# Shaping a minibinder against a bacterial isochorismatase-like protein

The starting design is a 68-residue minibinder that lays two helices against its target, a bacterial isochorismatase-like domain-containing protein.

Target sequence, possibly one domain of the protein: MNSSLLNIDTTALLIIDIQEKLLKAQFEQEKIIKNVSILAETAKILDIPVIISEQYPQGLGFTIKEIKEKLPENTDFFEKTSFNCCLESGFTDQIHRINRKQILICGMEAHICVHQTVHSLISLGYDVHIIQDAVTSRKQSEYEYGLKRMISYGAIPNCTEMAIFELIKCAKHPQFKSIQNLVK

Starting binder sequence: MSPDERRRREERRRLRAVKHRFADAAMREVYLLMQVDDPNGPEARALLERIDAYFDEVDRYNELRRRV

Backbone model:
Amino acid sequence: MNSSLLNIDTTALLIIDIQEKLLKAQFEQEKIIKNVSILAETAKILDIPVIISEQYPQGLGFTIKEIKEKLPENTDFFEKTSFNCCLESGFTDQIHRINRKQILICGMEAHICVHQTVHSLISLGYDVHIIQDAVTSRKQSEYEYGLKRMISYGAIPNCTEMAIFELIKCAKHPQFKSIQNLVK
Amino acid sequence: MSPDERRRREERRRLRAVKHRFADAAMREVYLLMQVDDPNGPEARALLERIDAYFDEVDRYNELRRRV
């Protein structure tokens, strides 16, 4: 199956484990906060469904305030103890109910939860875009290894600005100024 | 490269390595906490205290690194 450019009406955003304590340990924290915030606010502006996962938040903290403030009202939150989101009960059913064939992936950690989830989503037939500048790990090498693995599964390499401009299509879009202001 | 620039680069690298050790220790304690049967018991509370202490050290070393 050929991948296509992103479309607003076929896309959902999955934000994996951007949590208070876990984030403190990550490579390039400020970039991740910025880029995930841009993706979250884009999804809100364009009415794109968002799903959030949280790995054992009692130990790793909850999703950071900077992200929560920008989410669409109907965002789904999933707490998990599995690394792979798709192994958590109810997760794949929720992804299926959203009925979006294109999944944008951002979050942490690239070499644990993120790559395993990407593998499963591709195996289930989703068109998965990995937002390279909105994914991280504790160490740069772990990020690089995780990213390489995900591309080998067939994930489409993307980035924050690339993805939002694919969604908006052209400068005449009614929301262009709102979207442009996020990356200005 | 000046000697001062070289010294700062080496110090940032040293601080990052210490941060990594604390971050890895925090994650090990989180995985242990996930195995505890009683999440409100004394074992879980002790693990949470250590987890918080390790993440406090991660914060401290992040701040030290920014000041170099």

On the binder's first helix, D24 forms salt bridges with target R138 and K139, while M27, V30, Y31, L33 and M34 cover a largely hydrophobic surface that includes target L22, Y56, L60 and F83. On the second helix, F55 rests against target K21 and L60, flanked by D52 and D59, which pair with target K21 and K24 respectively.

All structures and outcomes here are computed, and none has been confirmed by experiment. Each candidate is made from the best design so far and compared with it, and its mutations are carried forward only if it comes out ahead.

## Around target K24 and A25

What happens with V58F, which puts an aromatic ring where the second helix's valine leans on target K24? It is predicted to impair binding. The phenylalanine still touches K24, but the binder shifts. It gains contacts with target F83 and I112 and a backbone hydrogen bond to Y56, while binder H20, M27 and M34 lose their hold on target K139, L60 and Y56. The ring probably needs more room than the original arrangement allows.

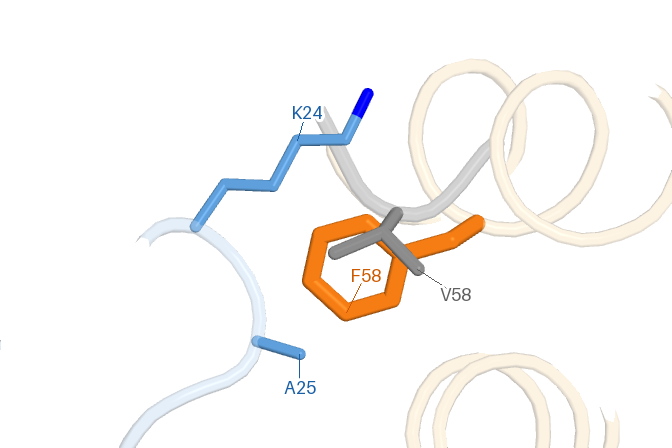
V58F beside target K24 and A25, with the old side chain in gray, the new one in orange and target residues in blue. Only one of the repeated predictions is pictured each time, with dashes for its possible hydrogen bonds; only those that persist from model to model count as bonds in the text.

Binder A23, on the first helix, touches target A25, and binder D59 pairs with target K24. How do A23W and D59E fare together? This candidate comes out behind in the prediction. Tryptophan reaches target L22 and R138 as well as A25, while the longer glutamate stays against K24 but loses the salt bridge. That loss, crowding by the tryptophan, or both could be responsible.

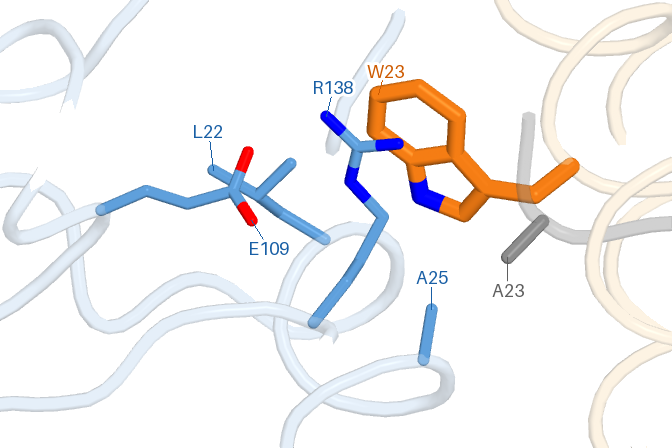
A23W among target L22, A25, E109 and R138.

## The charged pairs and the hydrophobic surface between them

Can the aromatic rings of D24W and D52Y stand in for the acids that pair with target R138, K139 and K21? The combination is expected to hurt badly. The prediction cannot place the binder reliably, so there are no new contacts to read. Removing charge partners from both helices while adding bulk is a plausible cause, though the two effects cannot be separated.

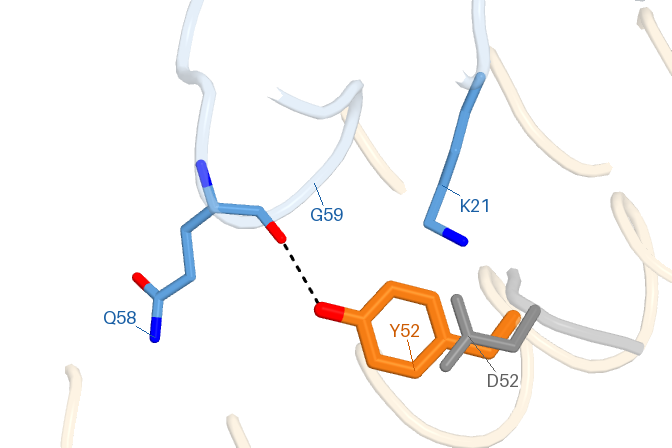
D52Y near target K21, Q58 and G59.

Binder Y31 lies against target F83, so what does removing its hydroxyl through Y31F do? Predicted binding is essentially unchanged, and tyrosine stays. Phenylalanine meets F83 too, which suggests that the ring supplies this contact and the hydroxyl adds little.

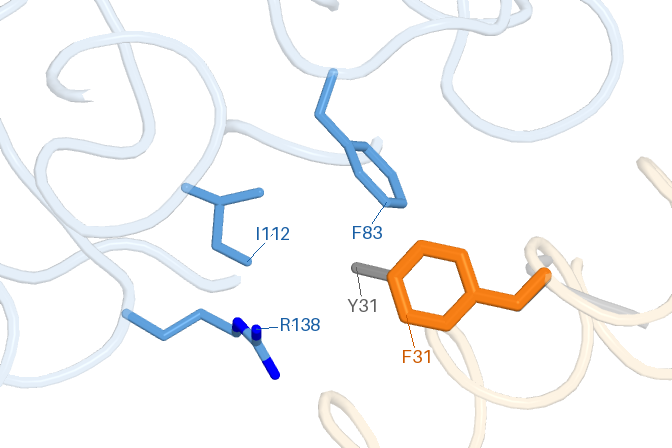
Y31F with target F83, I112 and R138.

What if D24Q neutralizes the acid facing target R138 and K139, while V30I enlarges the valine resting on target L60? The pair is predicted to impair binding. Glutamine only grazes the basic residues, and although isoleucine keeps the L60 contact, binder F55 loses its own. The missing salt bridges are a likely cost, but the isoleucine may also disturb the packing.

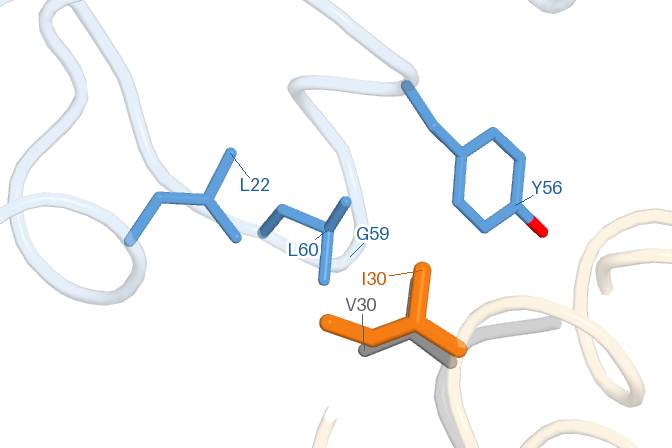
V30I near target L22, Y56, G59 and L60.

## The first helix near target R138 and K139

Binder H20 sits against target K139. How does a smaller polar side chain, from H20N, do there? It comes out ahead in the prediction, and H20N is carried forward. Asparagine keeps the K139 contact, and neighboring binder K19 gains a hydrogen bond to the backbone of target A25. The smaller residue may let this stretch of helix settle more favorably.

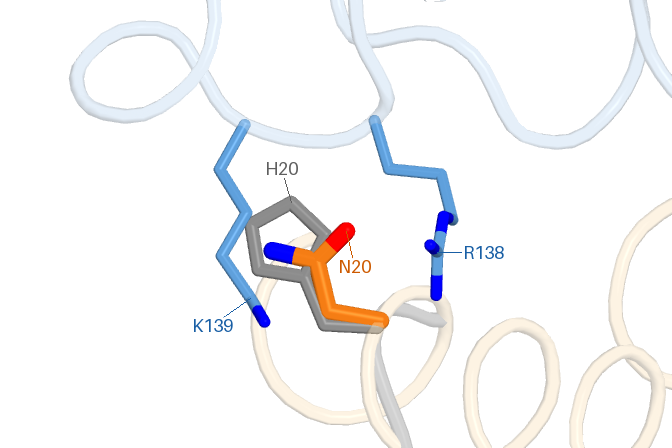
H20N beside target R138 and K139.

Does M27F suit the spot where the binder's methionine nestles among target L22, L60 and R138? The mutation is expected to hurt. The ring keeps L22 and R138 but gives up L60, although binder F55 picks up target K24. A flexible methionine probably follows this uneven surface better than a rigid ring does.

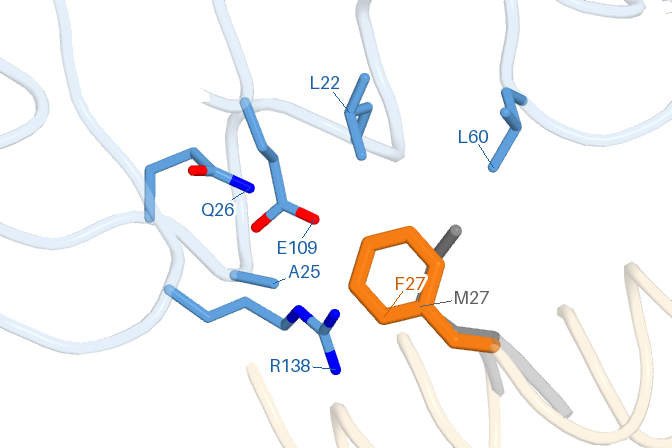
Binder mutation M27F among target L22, A25, L60 and R138.

What comes of pairing A23G, which removes the methyl group touching target A25, with R45Q, at a second-helix position that has no lasting target contact? Together they are predicted to improve binding, and both join H20N in the best design so far. Glycine only brushes target A25 and R138, but binder R16 now meets target F27, binder K19 hydrogen-bonds to the backbone of target R138, and binder F55 reaches target L22. Glycine usually costs helix stability, yet here it may allow a closer approach. A contribution from R45Q cannot be excluded.

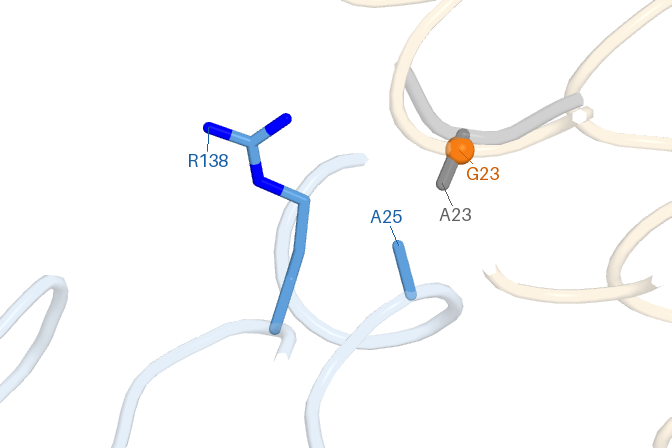
A23G next to target A25 and R138.

## Along both helices

On the second helix, I51 skims target G59, while F55 lies against target K21, L22, K24 and L60. What follows when I51K and F55D make both positions charged? The candidate falls far behind in the prediction, with no dependable placement on the target. Trading a large hydrophobic ring for an acid beside the target's leucines is probably costly, and the lysine may add to the damage.

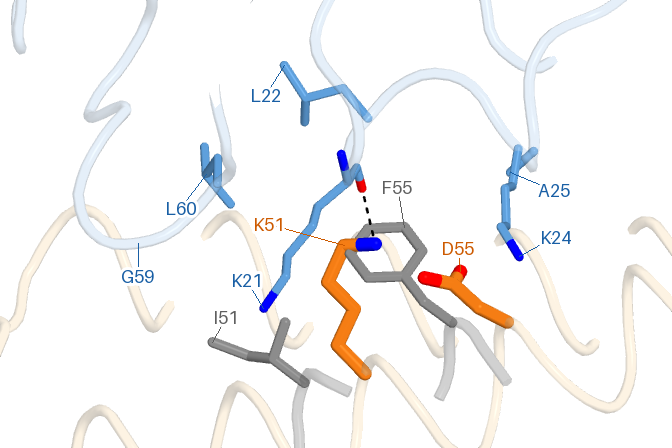
F55D and I51K near target K21, L22, K24, G59 and L60.

Binder K19 touches target A25 and hydrogen-bonds to the backbones of A25 and R138. How does shortening it with K19N work alongside I51W, which adds bulk near target G59? These mutations are predicted to impair binding severely, and no trustworthy bound arrangement emerges. Asparagine may be too short to make the lysine's hydrogen bonds, or tryptophan may not fit. Both candidates that alter I51 carry another mutation, so its own role remains unclear.

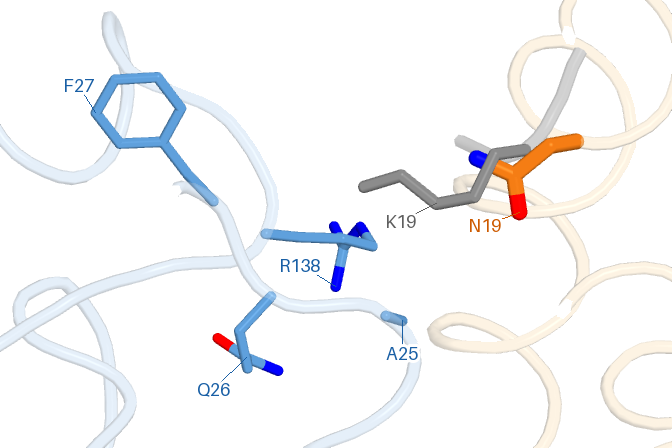
K19N with target A25, Q26, F27 and R138.

Does reversing a charge with R9E matter early in the first helix, where the arginine makes no consistent target contact? The prediction comes out about level, so R9 is retained. Glutamate finds no partner either, presumably because the position lies too far from the interface.

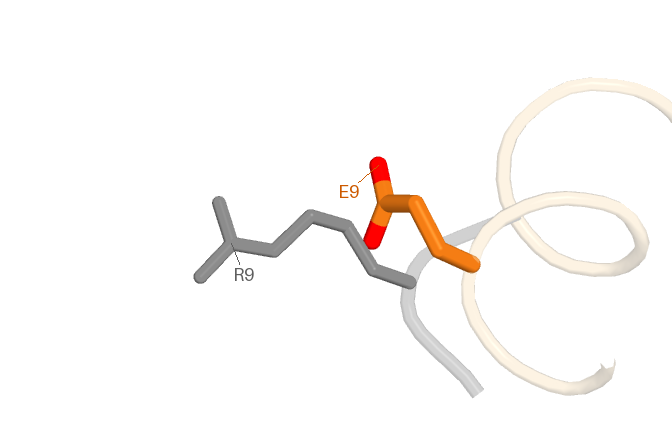
R9E, with no target residue close enough to be drawn.

## Polar positions around the target's basic residues

On the second helix, N62 hydrogen-bonds to the backbone of target K24. Can the similarly shaped acid introduced by N62D take its place? The swap is expected to hurt greatly. Aspartate holds no stable contact, and on the other helix R16 leaves target F27 while K19 loses its bonds to target A25 and R138. Asparagine's amide can donate a hydrogen bond to a backbone carbonyl and a charged aspartate cannot, which may explain the difference.

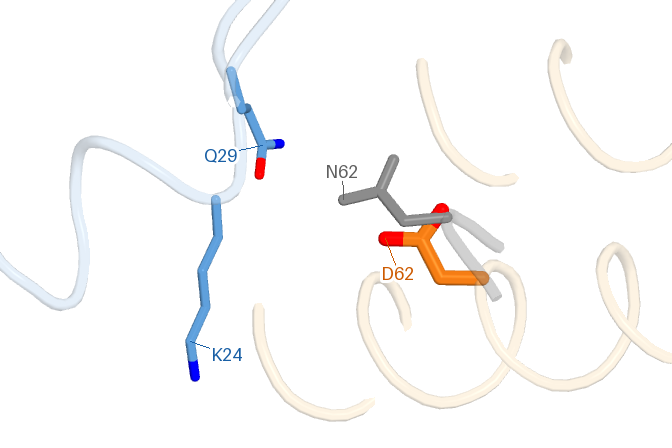
N62D near target K24 and Q29.

What about D52T, which replaces the binder's salt-bridge partner for target K21 with a small neutral residue? It comes out behind in the prediction. Threonine hardly reaches K21, binder F55 loses target L22 and K24, and binder R16 loses target F27. The charge pair appears to help hold the surrounding packing in place.

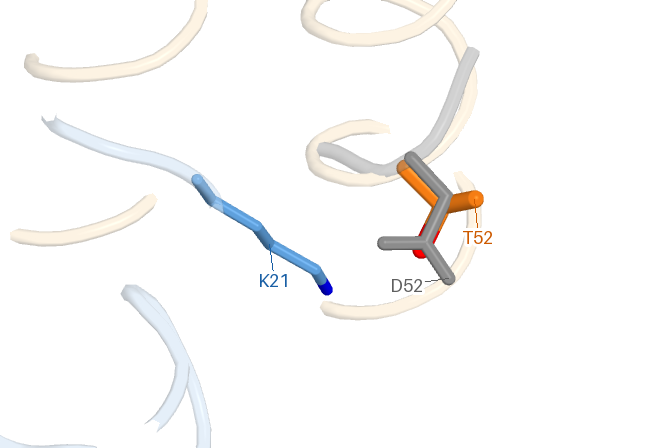
D52T beside target K21.

Binder E63 is next to N62 but has no persistent contact with the target. What does trimming it with E63A do? Predicted binding stays about the same, and the glutamate is kept. Alanine likewise stays clear of the target, so this side chain seems to matter little to the interface.

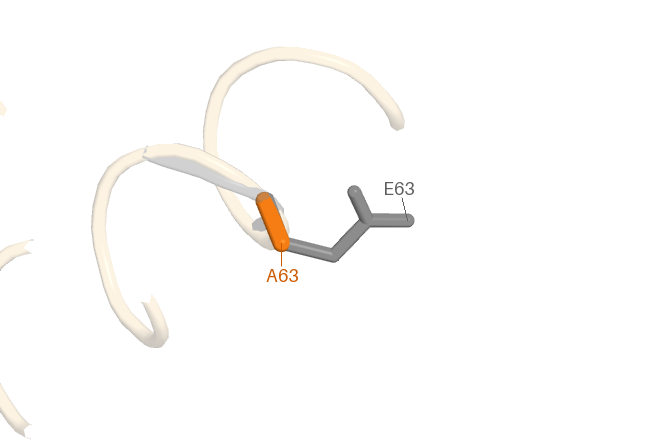
E63A, with no target residue near enough to show.

How does the design respond to D24G alone, which removes the first helix's side chain pairing with target R138 and K139? Binding is predicted to be sharply impaired, and the binder's position becomes uncertain. Glycine may loosen the helix, but every candidate that replaces D24 falls behind, which points to the lost negative charge as a shared cause.

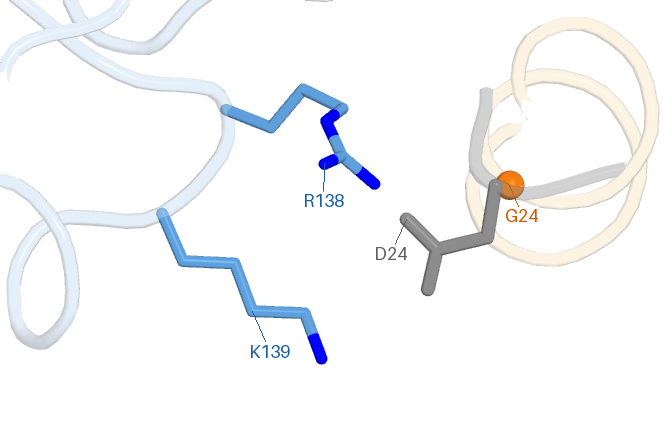
D24G facing target R138 and K139.

Could N62L substitute hydrophobic contact for the asparagine's hydrogen bond to the backbone of target K24? This candidate trails by a wide margin in the prediction. Leucine does rest on K24, but binder R16 loses target F27, and the hydrogen bonds from binder K19 to target R138 and from the backbone of binder P39 to target Q58 disappear. With both an acid and a hydrophobe faring poorly, the amide's hydrogen bond looks like the important feature.

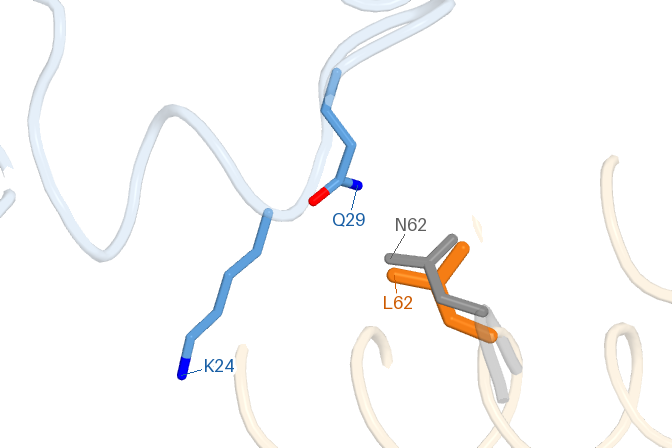
N62L near target K24 and Q29.

## Beside target Y56

Binder L33, toward the end of the first helix, leans on target Y56. What is the effect of cutting it back with L33A? It is expected to help, and the mutation is kept. Alanine still touches Y56, binder L48 now meets that ring too, and binder M34 gains target T81. Meanwhile, binder R16 and F55 lose target F27 and K24 respectively, and binder D24 comes near the like-charged target E142. The smaller side chain may let Y56 fit against both helices, outweighing those costs.

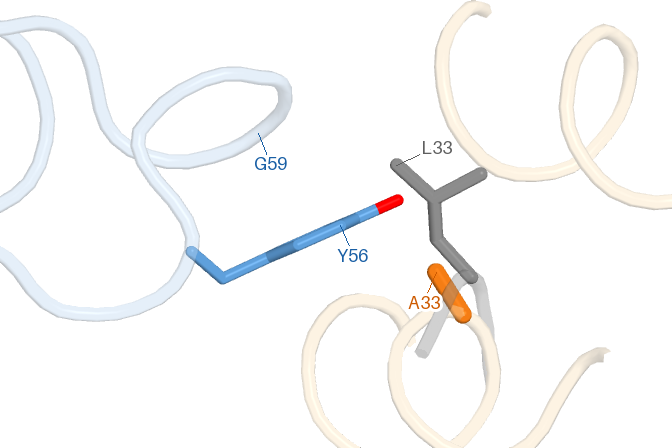
L33A beside target Y56 and G59.

## The interface as a whole

The best design overall carries H20N, A23G, L33A and R45Q. It comes out far ahead of the starting design in the prediction, and its interface is modelled with confidence.

Final binder sequence: MSPDERRRREERRRLRAVKNRFGDAAMREVYLAMQVDDPNGPEAQALLERIDAYFDEVDRYNELRRRV

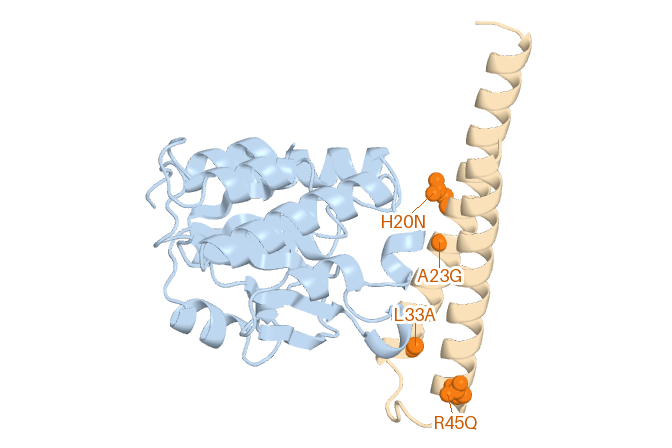
The final complex, with the target in pale blue, the binder in pale orange and the side chains that differ from the start as orange spheres.

The predictions favor a binder with a hydrophobic center bordered by acids and well-placed hydrogen bond donors. In the center, flexible M27 and aromatic F55 cover target L22 and L60, V30 adds to the L60 contact, and either tyrosine or phenylalanine at position 31 meets target F83. Binder A33, M34 and L48 gather around target Y56. At the borders, binder D24 pairs with target R138 and K139, D52 with K21, and D59 with K24, while binder N62 and K19 hydrogen-bond to the target backbone. Single mutations support the roles of D24, M27, D52 and N62, whereas K19, V30, F55 and D59 are tested only in pairs.

Smaller side chains are favored at binder positions 20 and 33, and possibly at 23, where glycine arrives together with R45Q. The predictions argue against removing the paired acids, replacing the amide at 62, putting phenylalanine at 27 or 58, or making 51 and 55 both charged. On this target, they favor keeping the polar anchors and leaving the helices room to settle.